Student: Which surface of the target, a DUF2769 domain-containing protein from Methanobacterium, does this nanobody cover?

Target: MMKFEDLKNELNKMSSSDKDKFIAELRNDCICHECPTYNNCTRKSKELLFCILGKSNCPMDERACLCPRDCSVHQKYDMKLSFYCSRGKETERRAELYTINI

Starting nanobody: QVQLVETGGGLVQPGGSLRLSCTASGYAVSESRMNWVRQAPGKGLEWLSGISAERGFTYYVDSVKGRFTISRDNAKNTLYLQMNSLQPDDTAVYFCARENDESDSDGIDYYWGQGTQVTVSS

Tutor: It covers two stretches of helix and loop, target I31 to K44 and P59 to D70. The binder's CDR2 loop lies over target E34 and L66, CDR1 meets target P36, and CDR3 reaches target N40, K44 and R63. Numbering is sequential along each chain, not an antibody scheme. Every structure and outcome here reflects a computed view of the interface, not an experiment.

Student: What comes of swapping N to D at position 35, D to I at position 106, I to Y at position 108 and Y to M at position 110 in the binder?

Tutor: Predicted binding is about unchanged, so the start remains the working design. Binder D35 gains a salt bridge to target R63, and binder Y108 hydrogen-bonds to the target backbone. Losing binder D106's backbone bonds and salt bridge, plus binder Y110's bond to target R63, may cancel those gains.

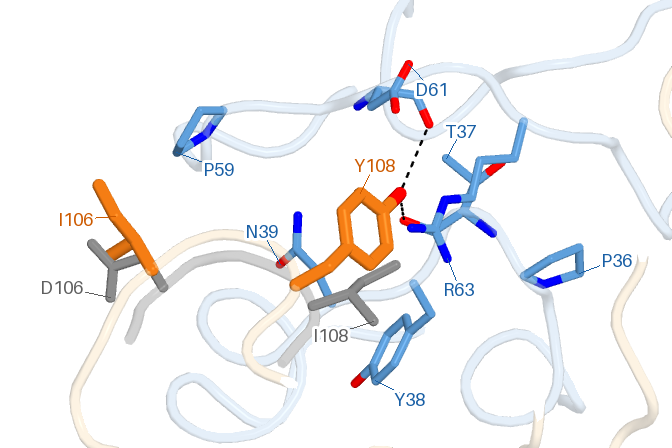
I to Y at position 108 and D to I at position 106, old side chains gray and new orange, with target residues including T37, P59 and R63 in blue. Throughout, dashed lines are the polar contacts of just the one model drawn; the text goes by what most predictions agree on, which may be fewer bonds.

Student: And A to K at position 53, Y to T at position 59, D to K at position 101 and S to D at position 105?

Tutor: Binding is expected to stay level, and none is kept. In CDR2, the smaller T59 still rests against target P36, A64 and L66, though the tyrosine's backbone bond to target E34 disappears. Binder position 101 touches target R43 with either charge.

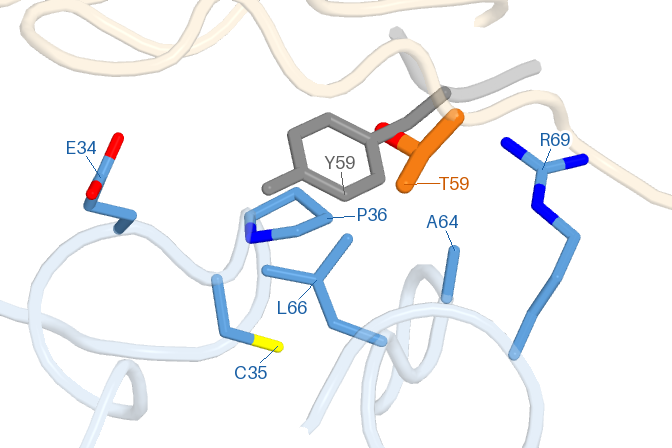
Y to T at position 59, near target E34, P36, A64 and L66.

Student: What about E to D at position 54, F to N at position 57, N to D at position 100 and S to G at position 103?

Tutor: These make little predicted difference, so the working design stands. Binder N57 gives up the phenylalanine's packing against target I31, E34, L66 and D70. The nanobody shifts, bringing its framework W47 against target L66, which may compensate.

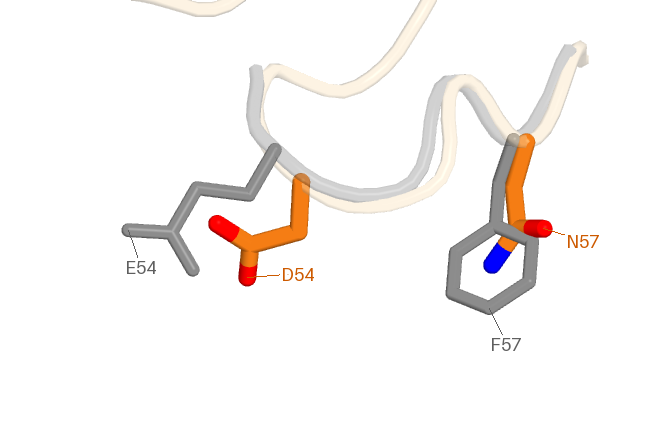
F to N at position 57 and E to D at position 54, with the old binder laid onto the new pose and no target residue near enough to draw.

Student: How about E to L at position 99, D to Q at position 101, G to Y at position 107 and D to N at position 109?

Tutor: This design is predicted to diminish binding sharply and is dropped. In CDR3, G107 had bonded to target N40 through its backbone, and binder D101 lay against target R43. The variant cannot be placed reliably, so no single swap can be blamed.

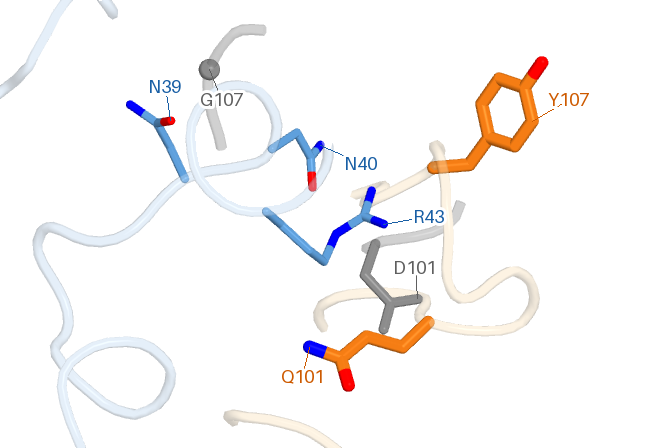
D to Q at position 101 and G to Y at position 107, laid onto the earlier pose beside target N39, N40 and R43.

Student: What follows from R to V at position 33 and T to W at position 58?

Tutor: The pair is predicted to diminish binding and is discarded. In CDR1, R33 had hydrogen-bonded to the backbone of target C35 and Y38, which valine's side chain cannot do. That is a plausible cause, but the new arrangement is uncertain and the tryptophan could contribute.

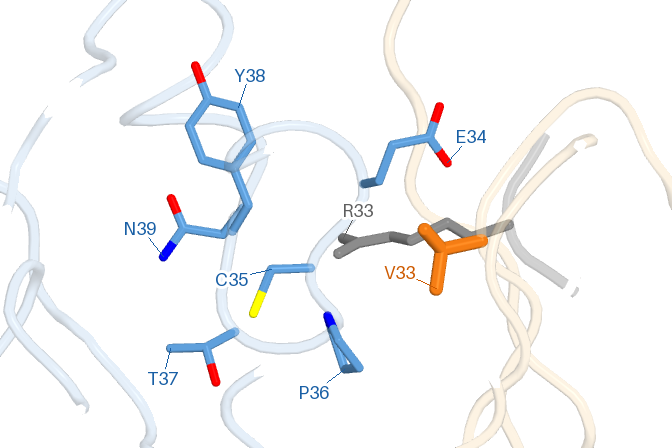
R to V at position 33, near target C35, P36 and Y38.

Student: And R to I at position 33, F to Y at position 57, G to E at position 107 and I to D at position 108?

Tutor: Diminished binding is the prediction, so the start stays. No dependable structure emerges. Isoleucine also lacks arginine's side-chain hydrogen-bond donors, which fits a role for binder R33, although the accompanying swaps blur the inference.

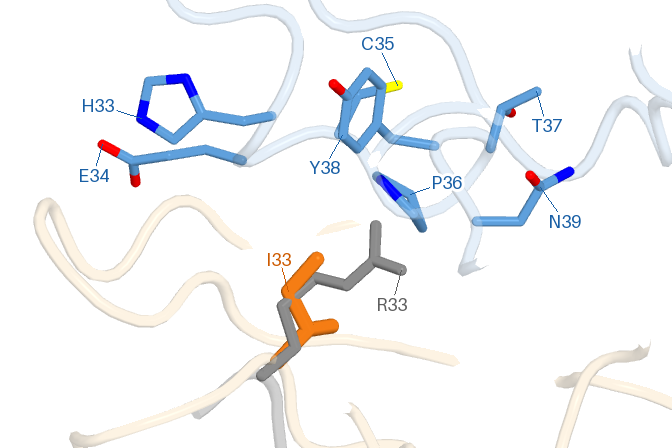
R to I at position 33, beside target C35, P36 and Y38.

Student: What about D to Y at position 101 and G to Y at position 107?

Tutor: They are predicted to boost binding, and both enter the working design. Binder Y101 still leans on target R43. Binder Y107 loses one backbone bond to target N40 but reaches target P59, and aromatic rings often pack well on proline. This tyrosine also appeared in a rejected design, so its companions were probably the trouble there.

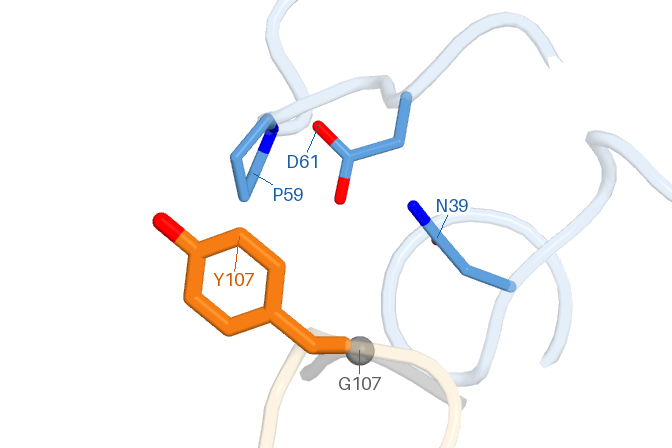
G to Y at position 107, near target N39, P59 and D61.

Student: How do Y to K at position 59 and I to Q at position 108 fare?

Tutor: A further boost to binding is predicted, and both carry forward. Binder K59 keeps the packing on target P36 and L66, bonds to the backbone of target C65 instead of E34, and forms a salt bridge with target D70, despite nearby target R69. Binder Q108 retains the isoleucine's packing while bonding to the backbone of target P36, T37 and Y38. Adding polar partners without sacrificing packing may explain the gain.

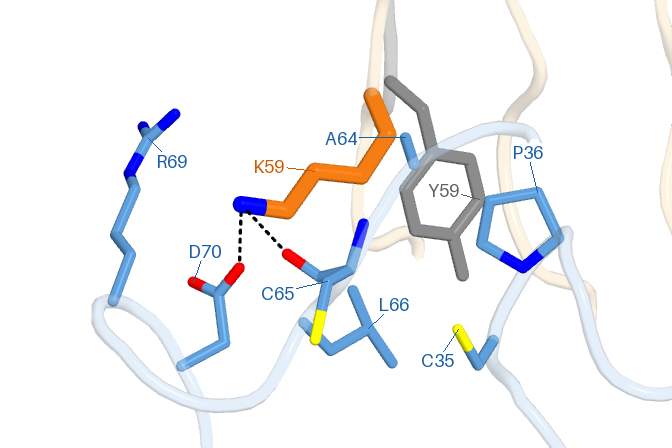
Y to K at position 59, near target P36, C65, R69 and D70.

Student: And F to R at position 57, Y to W at position 101, Q to H at position 108 and Y to E at position 110?

Tutor: Together they are predicted to diminish binding greatly, and are rejected. Binder F57 had covered target I31 and L66, binder Q108 bonded to the target backbone, and binder Y110 to target R63. Several supports may go at once, though the new geometry is unresolved.

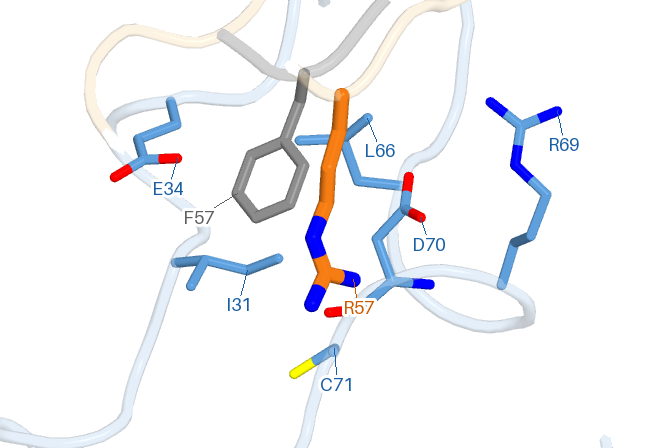
F to R at position 57, near target I31, E34, L66 and D70.

Student: What happens with E to Y at position 54 and D to W at position 109?

Tutor: Predicted binding diminishes steeply, so neither stays. Binder E54 sat against the like-charged target E34, and binder D109 only grazed target N40, so the old contacts explain little. The rings may be too bulky, but there is no trustworthy structure to check.

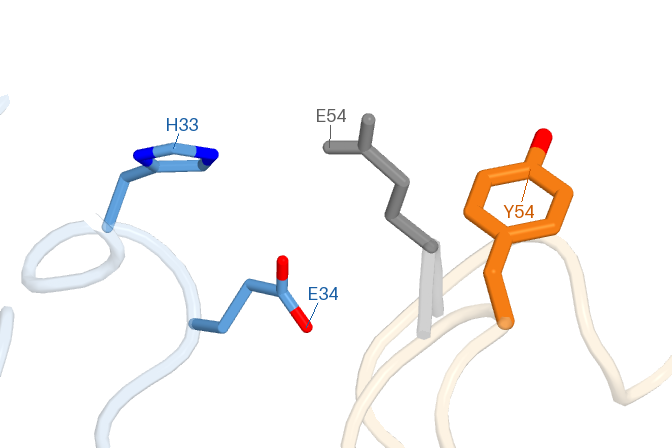
E to Y at position 54, beside target H33 and E34.

Student: How about R to A at position 55, N to D at position 100, D to Y at position 104 and S to P at position 105?

Tutor: This set is predicted to diminish binding severely and is left behind. Alanine cannot keep binder R55's salt bridge to target E34, and proline could distort CDR3 near target N40 and K44. With the variant's placement uncertain, both ideas are conjecture.

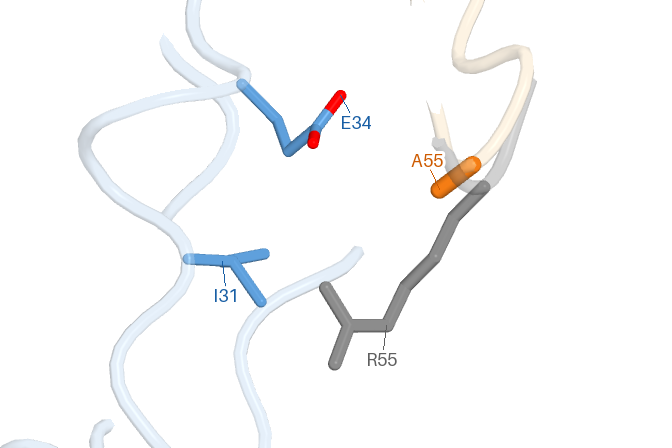
R to A at position 55, near target I31 and E34.

Student: And S to T at position 103, D to I at position 106, Y to S at position 107 and Y to F at position 110?

Tutor: The prediction is much diminished binding, so the working design holds. Binder S107 loses the ring's contact with target P59 and D61, binder I106 loses backbone pairing with target N40 and C41, and binder F110 cannot hydrogen-bond to target R63. Even the unchanged binder Q108 loses its bonds to the target backbone, suggesting that this loop works as a unit.

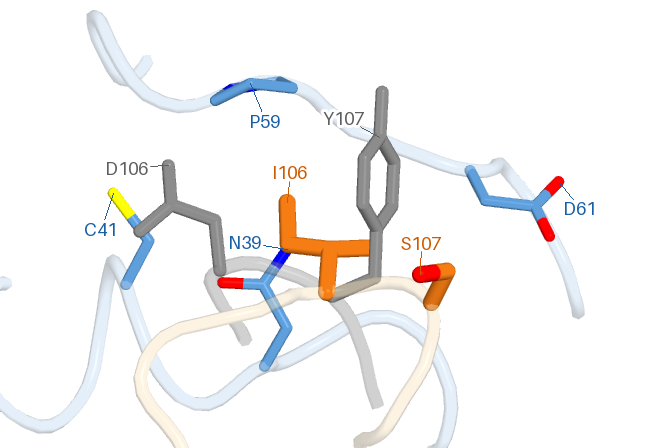
D to I at position 106 and Y to S at position 107, near target N39, C41, P59 and D61.

Student: What of R to Y at position 33, S to Y at position 52, Y to Q at position 101 and S to D at position 105?

Tutor: They are predicted to diminish binding strongly, and none survives. Binder R33 and S52 both hydrogen-bonded to target E34. Tyrosines might crowd that spot, but the modelled complex is too uncertain to tell.

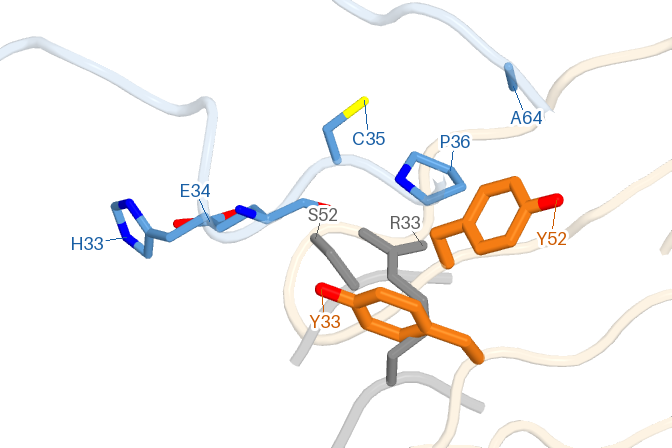
R to Y at position 33 and S to Y at position 52, near target E34 and P36.

Student: And F to L at position 57, K to D at position 59, E to D at position 99 and N to G at position 100?

Tutor: This design is predicted to diminish binding and is set aside. Binder L57 no longer reaches target I31 or E34, binder D59 pairs with target R69 instead of D70, and binder G100 loses a backbone bond to target N40. These losses may outweigh the new salt bridge.

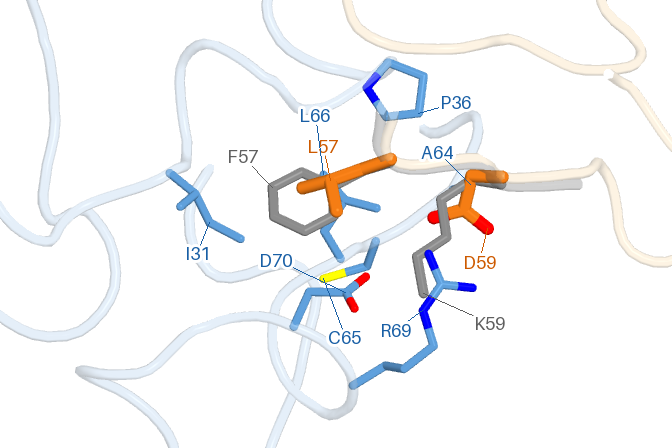
K to D at position 59 and F to L at position 57, near target I31, L66, R69 and D70.

Student: What about E to D at position 31, R to K at position 55, E to D at position 99 and D to E at position 104?

Tutor: These charge-preserving swaps are predicted to boost binding, and all join the working design. Binder K55 trades the salt bridge with target E34 for packing against target I31, while binder R33 regains its bond to the backbone of target Y38. The other swapped residues make little or no contact, so the cause is unclear.

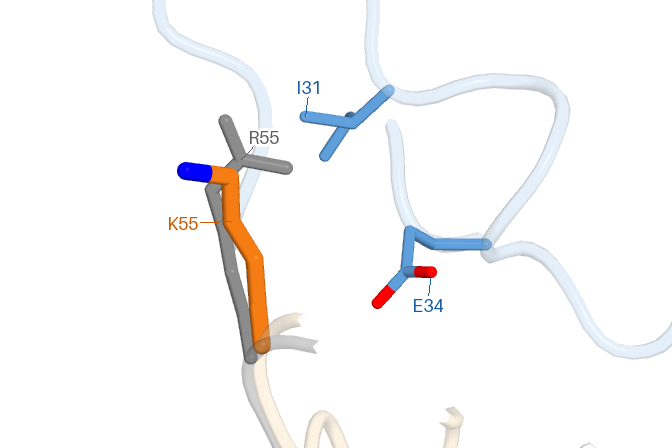
R to K at position 55, beside target I31 and E34.

Student: How do A to K at position 53 and Y to T at position 101 fare?

Tutor: Binding is predicted to diminish sharply, and neither is adopted. The local contacts do not explain it, since binder K53 still only brushes target E34 and binder T101 still meets target R43. Binder D106 and Y107 each lose a contact, so CDR3 may be disturbed indirectly.

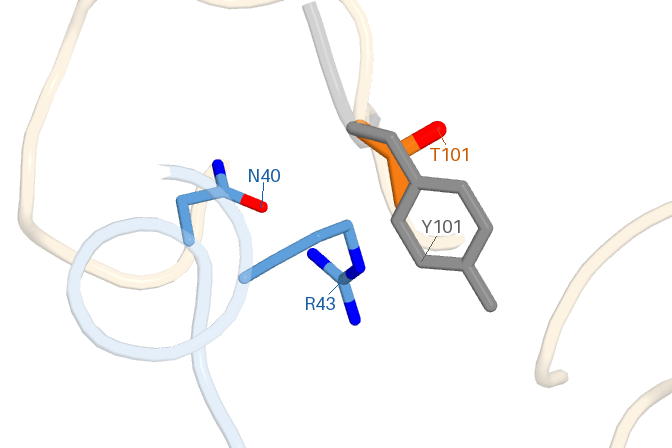
Y to T at position 101, near target N40 and R43.

Student: Which design comes out best overall?

Tutor: The current working design, with binder D31, K55, K59, D99, Y101, E104, Y107 and Q108. It is predicted to boost binding greatly over the start, with moderate confidence in the modelled interface.

Its sequence: QVQLVETGGGLVQPGGSLRLSCTASGYAVSDSRMNWVRQAPGKGLEWLSGISAEKGFTKYVDSVKGRFTISRDNAKNTLYLQMNSLQPDDTAVYFCARDNYESESDYQDYYWGQGTQVTVSS

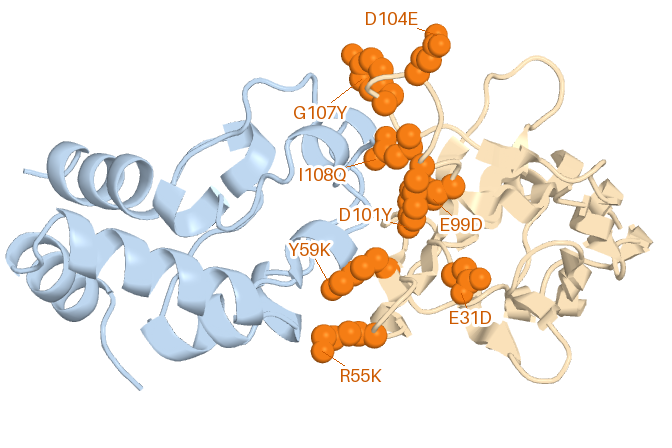
The whole final complex, target pale blue and binder pale orange, with side chains that differ from the start as orange spheres.

Student: So what does this target want from a binder?

Tutor: The predictions favor long hydrogen-bond donors, binder R33 and Q108, facing the target backbone around P36, and binder K59 lying across target L66 toward D70. They favor a small polar binder S52 at target E34, with binder W47 and F57 supplying aromatic packing, although F57 can be lost when the pose shifts. In CDR3, they favor D106 pairing backbones with target N40 and C41, and binder tyrosines at 101, 107 and 110 against target R43, P59 and R63 respectively.

Since swaps always come in groups, each preference is an inference. The predictions lean against replacing binder R33, putting large rings at binder positions 52, 54 or 109, and disturbing the CDR3 backbone contacts.